Side-chain swaps in a minibinder against a flavodoxin family protein

The target was a flavodoxin family protein from Oceanispirochaeta.

Target sequence: MSVCIVLAHGDSSSLSSQVFLELNAVLESKGVEVLKQNLYKDEFDPVLPLDELKRRMSLDPLVSRYSIELGLSDRVIIIHPDWWSGPPAILKGWVDRLFRPGTAYDEVRDFPGDEAEFIPLLSGKRVDVVVLSHRDVSSESLQKFWQDDVFGWCGVVDFELHHLSGIGAKEAGEIGAWKRSLVRKLSGVS

Starting binder: ATDAEVDEILDLLDELWTLAIKRGQYNKPPSSPPSPAERRRMDELLAALSKYLGPEEIEEIEEALQ

In silico complex, binder last:
């Protein structure tokens, strides 16, 4: 079993980064193979180049590595802050550059000139998305984006969004308790 | 790691974050660096974590503690 964990936060002391590090530590202590995609630390380039619009593969070695890791993983965990009711730009770029034909879906034709058949390639994977919002806001748009528009089109049916909102008004103990409960849940403890 | 050992890992990490962030406040920059006594305690906590974690994981945690 392998788990791909994606982090989209550049501040190593942030709650997002703490969730990422704690999940990595716990999963590895249990002998789980963890494939880590720390987008800011790896300096991932989020801009899909125009020449890649015409290709099945990226010439960027990091995009290629991330794509292979996504395809190999039984489970994907994405951790990001809520920036303007969306993911950070670097994480949207991860979607733009990885969710390409041959990786997240494919298109096939029986004969030249036929309409292409859309083939989802992420079926059977479990996906968890962790969203952290400073303000007390809804995760409804992020739920639709991740569950329906990104992963659902690519065949994922086993999906959960985990949202902590209102962090700016919460006590550190409440945040810490939520984090512990989340890490235990996502690492299969109790 | 057993469920009890996971709880110990998480307890050790909670203390590390408290020392590094000063008072466990999230989304807030550290107000001051750790004292020499706090740094010694952090080293003790990292040593305890090494019972469960390999050197790569310890290094990643150390980098996050800055």
């Amino acid at each position: 079993m392998s788990v791909c964990i994606v982090l989209a936060h550049g501040d190593s002391s942030s709650l997002s980064s703490q969730v990422f590090l704690e999940l990595n530590a716990v999963l590895e202590s249990k002998g789980v193979e963890v494939l880590k995609q720390n987008l800011y630390k790896d300096e991932f380039d989020p801009v899909l180049p125009l020449d890649e619009l015409k290709r099945r593969m990226s010439l960027d070695p990091l995009v290629s590595r991330y794509s292979i890791e996504l395809g190999l993983s039984d489970r994907v965990i994405i951790i990001h802050p809520d920036w303007w009711s969306g993911p950070p730009a670097i994480l949207k770029g991860w979607v733009d550059r990885l969710f390409r034909p041959g990786t997240a879906y494919d298109e096939v034709r029986d004969f030249p000139g036929d309409e292409a058949e859309f083939i989802p390639l992420l079926s059977g994977k479990r996906v968890d998305v962790v969203v952290l919002s400073h303000r007390d806001v809804s995760s409804e748009s992020l739920q639709k984006f991740w569950q329906d528009d990104v992963f659902g089109w690519c065949g994922v049916v086993d999906f959960e969004l985990h949202h902590l909102s209102g962090i700016g008004a919460k006590e550190a103990g409440e945040i810490g308790a939520w984090k512990r409960s989340l890490v235990r849940k996502l690492s299969g403890v109790s | 790691a057993t469920d009890a050992e996971v709880d110990e890992i998480l307890d050790l990490l909670d203390e590390l974050w408290t020392l590094a962030i000063k008072r466990g406040q999230y989304n807030k920059p550290p107000s001051s660096p750790p004292s020499p006594a706090e740094r010694r305690r952090m080293d003790e906590l990292l040593a305890a974590l090494s019972k469960y974690l390999g050197p790569e994981e310890i290094e990643e945690i150390e980098e996050a503690l800055q």

All structures and binding effects here are model predictions, and experiments might show otherwise.

Trial 1 made Asp7Thr + Asp11Ser + Tyr26Arg + Ala64Gly in the starting binder. Asp7 had formed salt bridges with target Arg180 and Arg184, and Asp11 with Arg180. Tyr26 had touched target Leu15, Ile175 and Lys179, and Ala64 target Ser12. Predicted association was disfavored relative to the start. Thr7 kept only a hydrogen bond to Arg184, Ser11 and Arg26 made no lasting contact, and Gly64 merely grazed the target. Removing acids that faced arginines probably contributed.

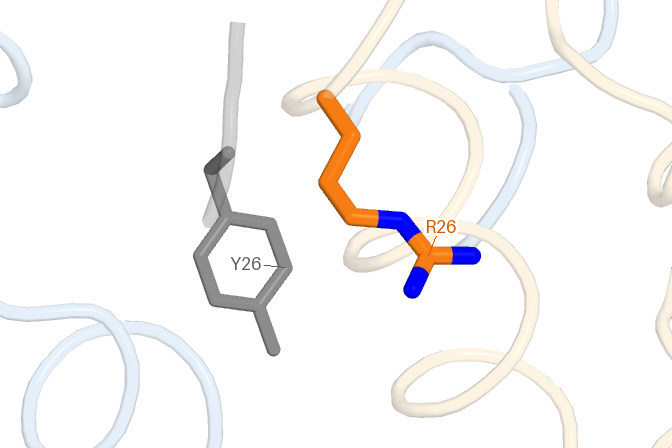
Tyr26Arg, with the old binder overlaid on the new pose, old side chain gray and new orange; target residues, blue in close-ups, are too distant to appear. Only one of the repeated predictions is pictured each time, with dashes for its possible hydrogen bonds; the text counts only contacts that most of the models share.

Trial 2 tested Val6Tyr + Ile9Met + Glu57Thr + Ala64Ile. In the first helix, Val6 had rested against target Val26 and Val189, while Ile9 brushed Val26 and Ser29. In the third, Glu57 had lain beside target Glu28, and Ala64 by Ser12. A large impairment was predicted. The binder could not be placed reliably, so crowding by the larger side chains remained only a guess.

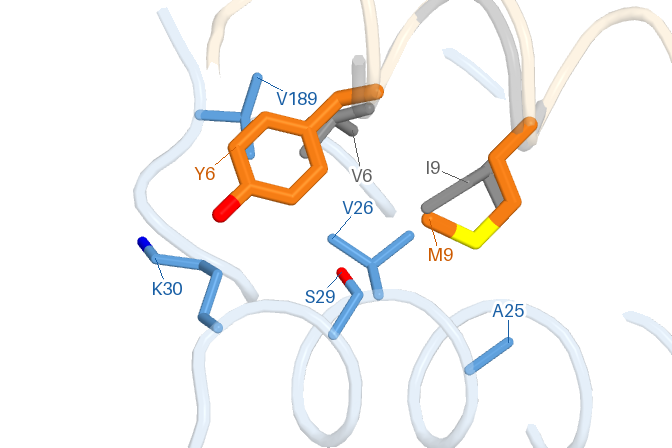
Val6Tyr + Ile9Met with target Val26, Ser29 and Val189.

Trial 3 combined Ala1Leu + Asp3Ala + Asn27His + Leu53Ala. Ala1 had contacted target Ser29, Asp3 target Val189 and Ser190, and Leu53 target Ala25; Asn27 had skimmed target Ile167. The set tended to worsen modelled binding. Leu1 added contact with target Lys30, but Ala3 lost the hydrogen bond to Ser190 and Ala53 left Ala25. Those losses may have outweighed the gains.

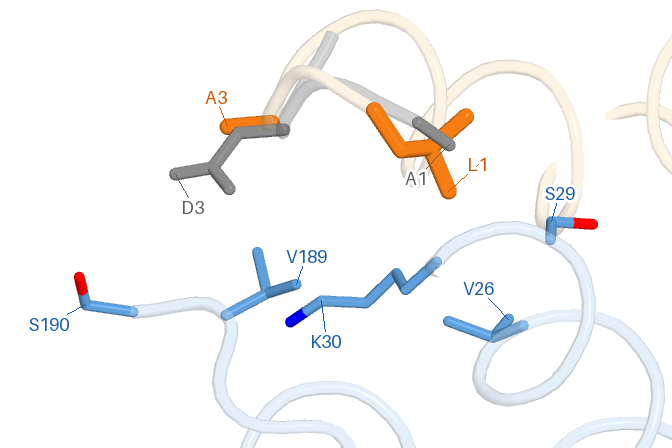
Ala1Leu + Asp3Ala with target Ser29, Lys30, Val189 and Ser190.

Trial 4 made the single swap Val6Ala, shortening the side chain that met target Val26 and Val189. Predicted association was on par with the best design so far, still the starting binder. Ala6 retained only Val189, suggesting that the Val26 contact was dispensable here.

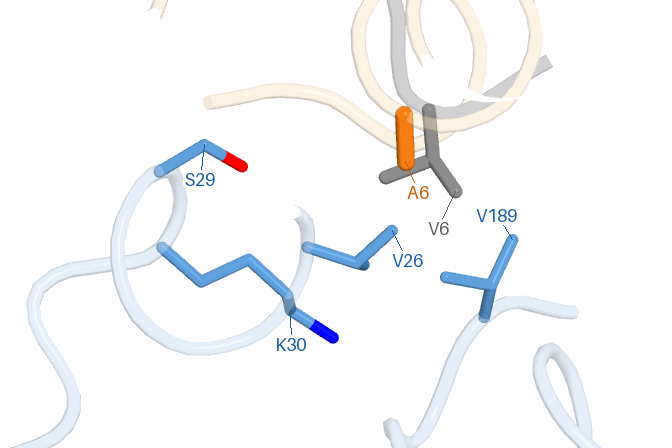
Val6Ala with target Val26 and Val189.

Trial 5 introduced Ile58Val at a third-helix position without steady target contact. The model indicated a probable improvement, and the swap was carried forward. Val58 also stayed off the target, so the contacts did not explain the gain.

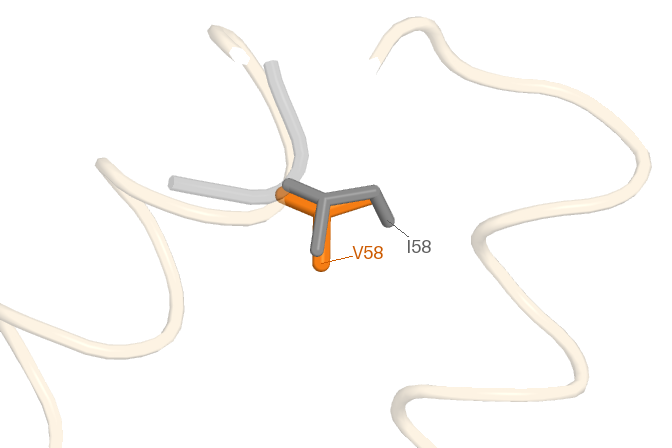
Ile58Val, with no target residue near enough to draw.

Trial 6 applied Ala1Arg + Trp17Tyr + Asn27Lys + Glu63Leu. Trp17 had lain against target Gln18 and Leu21 and hydrogen-bonded to Glu22. Ala1, Asn27 and Glu63 had met target Ser29, Ser14 and Lys41, respectively. These swaps were expected to weaken binding. Tyr17 traded Leu21 and Glu22 for target Ser12, Ser13 and Ser14, and Leu63 could not sustain the salt bridge to Lys41. Either change could have been costly.

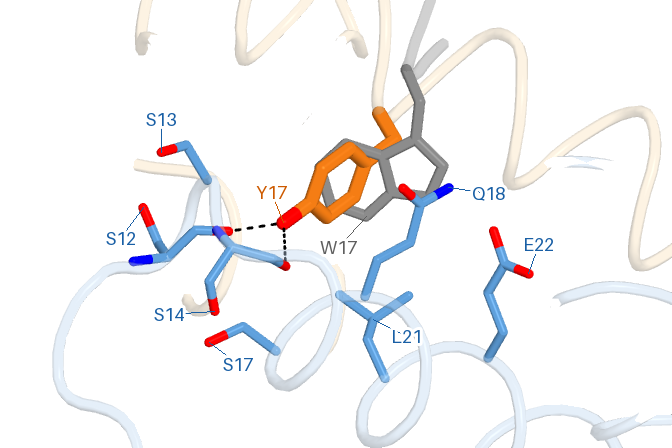
Trp17Tyr with target Ser12, Ser14, Gln18, Leu21 and Glu22.

Trial 7 tested Asp7Leu alone, replacing the acid paired with target Arg180 and Arg184. Computed association was disfavored relative to the best design so far. Leu7 leaned on Arg184 and Val189 of the target, but nonpolar contact apparently could not replace charge pairing.

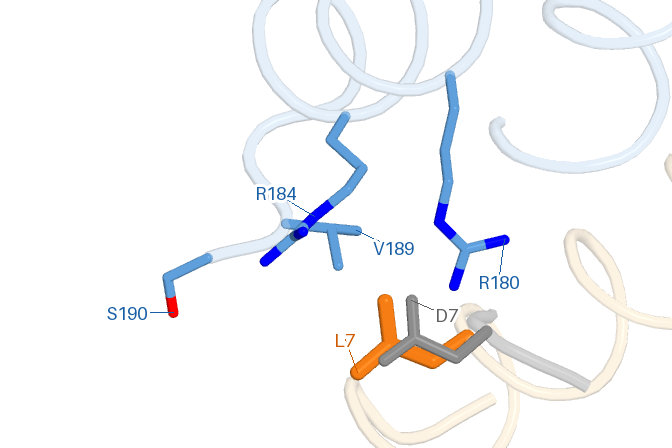
Asp7Leu with target Arg180, Arg184 and Val189.

Trial 8 comprised Leu13His + Asp14Val + Asn27Asp + Glu63Tyr. Leu13 had touched target Glu22, and Asn27 target Ser14, while Asp14 and Glu63 paired with target Arg180 and Lys41. The prediction was a large impairment. His13 stayed on Glu22, but Val14 and Tyr63 gave up the salt bridges, and binder Trp17 slipped off target Leu21. The damage may have been cumulative.

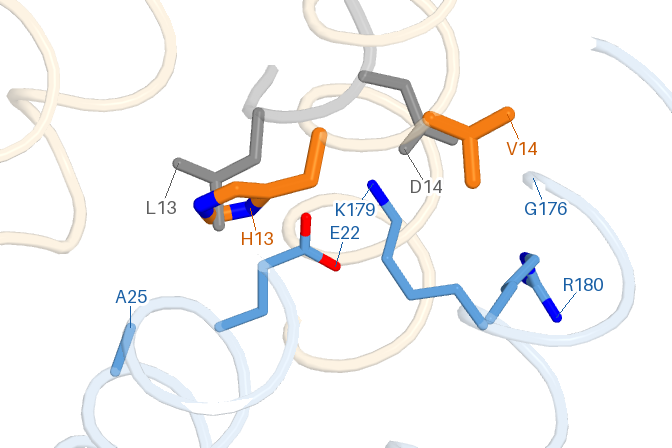
Leu13His + Asp14Val with target Glu22, Lys179 and Arg180.

Trial 9 made Ala1Glu + Ile9Leu + Trp17Leu + Ala64Leu. Trp17 had engaged target Gln18, Leu21 and Glu22, and Ala1 target Ser29; Ile9 and Ala64 had made only glancing contacts. Modelled binding worsened greatly. Leu9 and Leu64 gained packing, but Leu17 lost Leu21 and the hydrogen bond to Glu22. As in trial 6, the broad tryptophan ring with its hydrogen-bond donor may have been hard to replace.

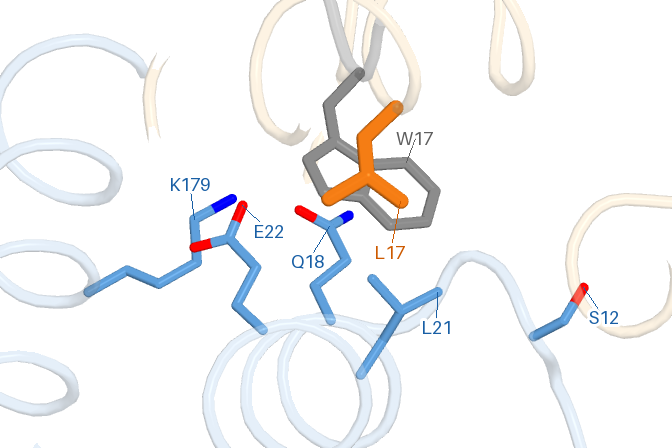
Trp17Leu with target Gln18, Leu21 and Glu22.

Trial 10 introduced Tyr26Gly + Lys28Arg + Arg39Phe + Glu57Leu. Tyr26 by then only grazed target Gln18, Lys28 and Arg39 had no stable partners, and Glu57 sat against the like-charged target Glu28. Predicted association was favored over the best design so far, and all four swaps were kept. Of the new residues, only Leu57 held contact, covering target Asn24, Ala25 and Glu28. Trading repulsion for packing was a plausible cause, though it was not isolated, and the uncharged Thr57 had not rescued trial 2.

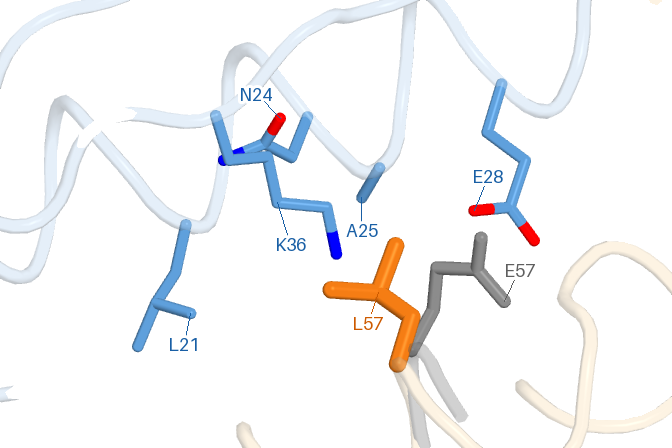
Glu57Leu with target Asn24, Ala25 and Glu28.

Trial 11 tested Asp14Gly, removing an acid that paired with target Arg180 but lay near target Glu22. The model indicated a probable wash, and Asp14 stayed. Gly14 made no steady contact, so the lost attraction and relieved repulsion may have cancelled. This also suggested that losing Asp14 did not by itself explain trial 8.

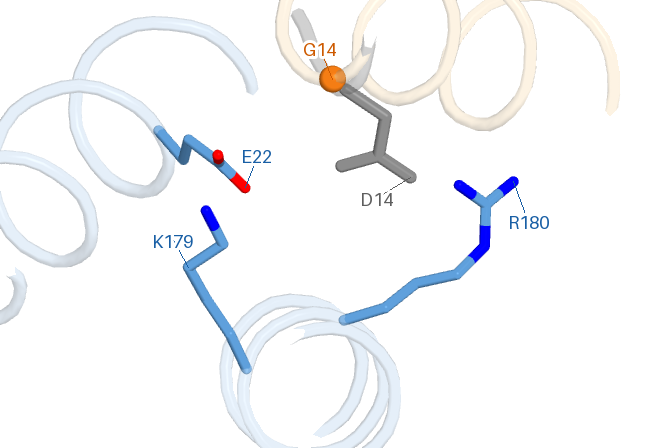
Asp14Gly with target Glu22, Lys179 and Arg180.

Trial 12 combined Leu10Asp + Leu13Met + Leu53Gln + Glu60Trp. Leu10 had nestled among target Glu22, Val26 and Arg180, Leu13 against Glu22, and Leu53 against Ala25. Glu60 had touched target Leu21 and paired with Lys36. Binding was predicted to be far worse. No trustworthy arrangement emerged, but an acid at position 10, beside a valine and a glutamate, was one likely liability.

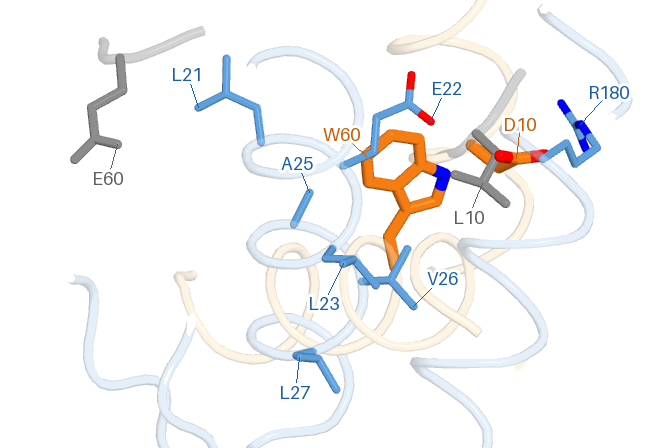
Leu10Asp + Glu60Trp overlaid on the earlier design's pose, with target Leu21, Glu22, Val26 and Arg180.

Trial 13 applied Asp7Glu + Leu53Phe + Glu60Asp + Ala64Tyr. The original residues had contacted, in order, the target's Arg180 and Arg184, Ala25, Leu21 and Lys36, and Ser12. Computed association was strongly disfavored relative to the best design so far. Glu7 preserved its salt bridges, but the shorter Asp60 hardly reached Lys36. Phe53 and Tyr64 found new contacts, while binder Trp17 and Gly54 lost hydrogen bonds to target Glu22 and Glu28. The added rings may have displaced the binder.

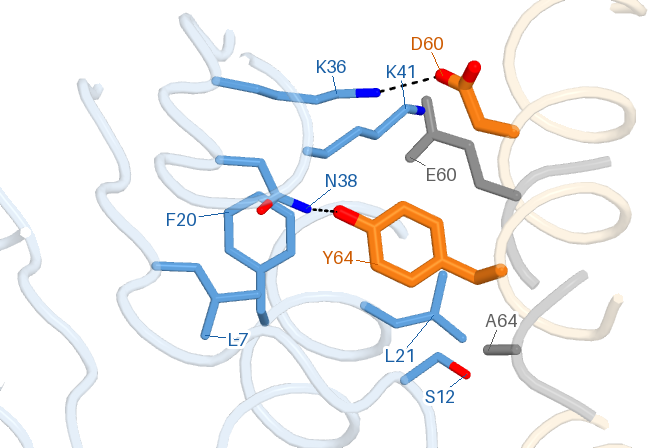
Glu60Asp + Ala64Tyr with target Ser12, Phe20, Leu21 and Lys36.

Trial 14 comprised Ile9Leu + Asn27Pro + Leu53Glu + Glu60Asp. Ile9 had brushed target Ala25 and Ser29, Asn27 had no steady partner, Leu53 had rested on Ala25, and Glu60 had met target Leu21 and Lys36. A large impairment was again predicted. Glu53 brought negative charge close to target Glu28, binder Gly54 and Leu57 lost contact with that residue, and Asp60 switched to target Lys41. Repulsion and shortened reach probably both mattered.

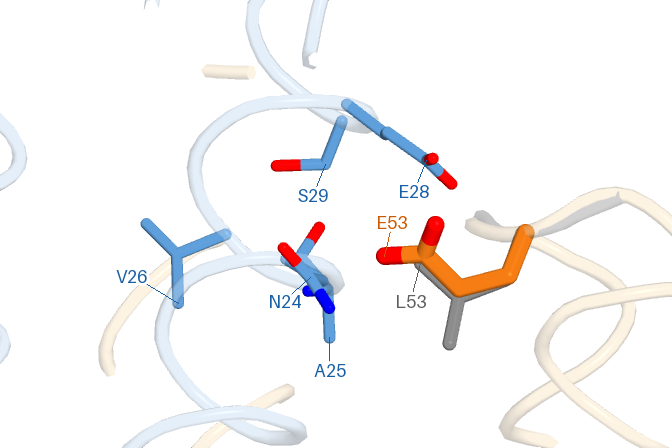
Leu53Glu with target Ala25, Glu28 and Ser29.

Trial 15 made Arg23Ser + Gln25Lys + Asn27Gly + Ser31Thr at the end of the first helix and in the following loop, where none of the four had steady target contact. The swaps left modelled binding about the same and were not kept. Lys25 and binder Trp17 reached target Ser13, apparently to little net effect.

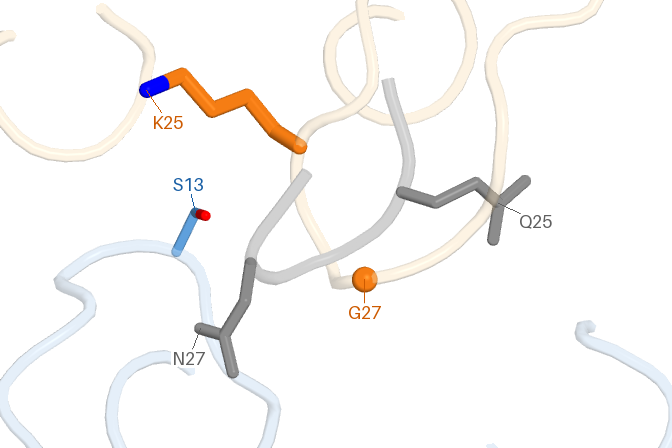
Gln25Lys + Asn27Gly near target Ser13, with the old binder overlaid on the new pose.

Trial 16 tested Ile21Ala + Arg23Ser + Gln25Lys + Leu65Val, all at positions lacking steady target contact. Predicted association was favored over the best design so far, and the set was adopted. Lys25 only grazed target Ser13, but binder Asp14 gained a salt bridge to target Lys179. Since two swaps were shared with trial 15, Ile21Ala or Leu65Val may have made the difference indirectly, though neither was tested alone.

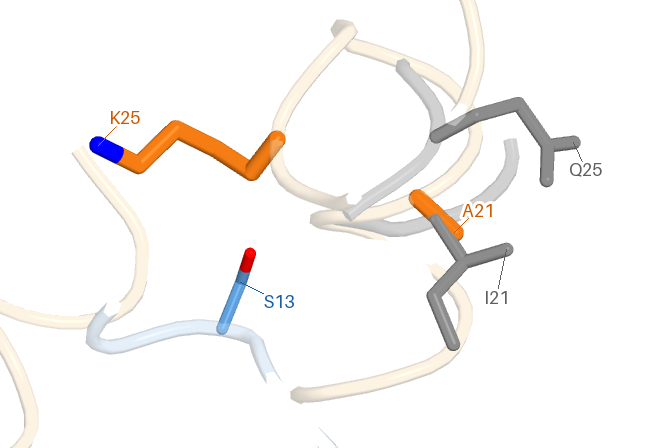
Ile21Ala + Gln25Lys near target Ser13, with the old binder overlaid on the new pose.

Trial 17 introduced Gln66Asn at the binder's C-terminus, which had no lasting target contact. The model indicated a probable wash, and the swap was dropped. Asn66 likewise stayed clear of the target, consistent with that result.

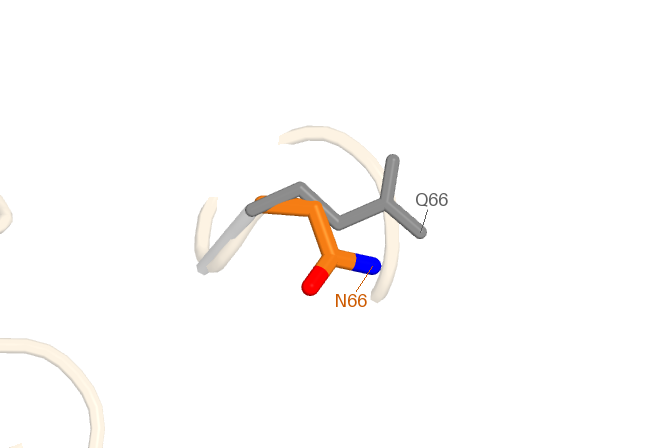
Gln66Asn, with no target residue near enough to draw.

The overall best was the design from trial 16, carrying Ile21Ala + Arg23Ser + Gln25Lys + Tyr26Gly + Lys28Arg + Arg39Phe + Glu57Leu + Ile58Val + Leu65Val. Its interface was modelled with confidence, and it was predicted to bind far better than the start.

Final binder: ATDAEVDEILDLLDELWTLAAKSGKGNRPPSSPPSPAEFRRMDELLAALSKYLGPELVEEIEEAVQ

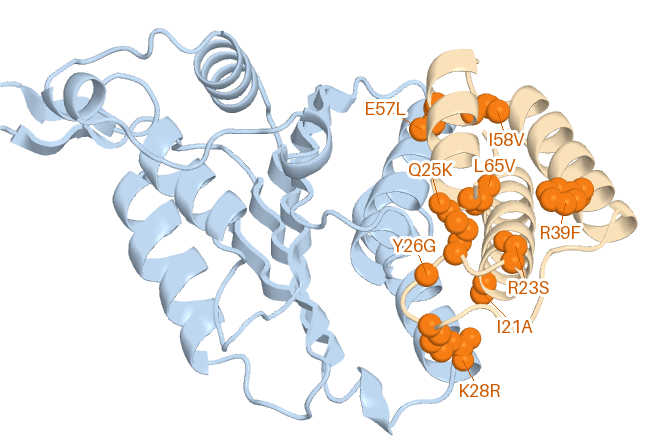
The final complex, with the target pale blue, the binder pale orange and side chains that differ from the start as orange spheres.

The predictions favored a binder with nonpolar side chains along the target helix from Gln18 to Ser29 and acids facing the basic residues on either side. The clearest preference was for an acid at binder position 7, opposite target Arg180 and Arg184. Binder Asp11, Glu60 and Glu63 paired with target Arg180, Lys36 and Lys41. Binder Leu10 and Leu13 covered target Glu22, Trp17 spanned Gln18, Leu21 and Glu22, and Leu53 and Leu57 covered the patch around Ala25. Support for these latter acids and packing residues came only from combined swaps.

With the same caveat, the predictions argued against acids at binder positions 10, 53 and 57, near target Glu22 or Glu28, and against shortening Glu60 or replacing Trp17 or Ala64. Position 6 accepted valine or alanine, and position 14 tolerated glycine when tested. Small swaps away from the interface, such as Ile58Val, could also improve predicted binding, for reasons the contacts did not reveal.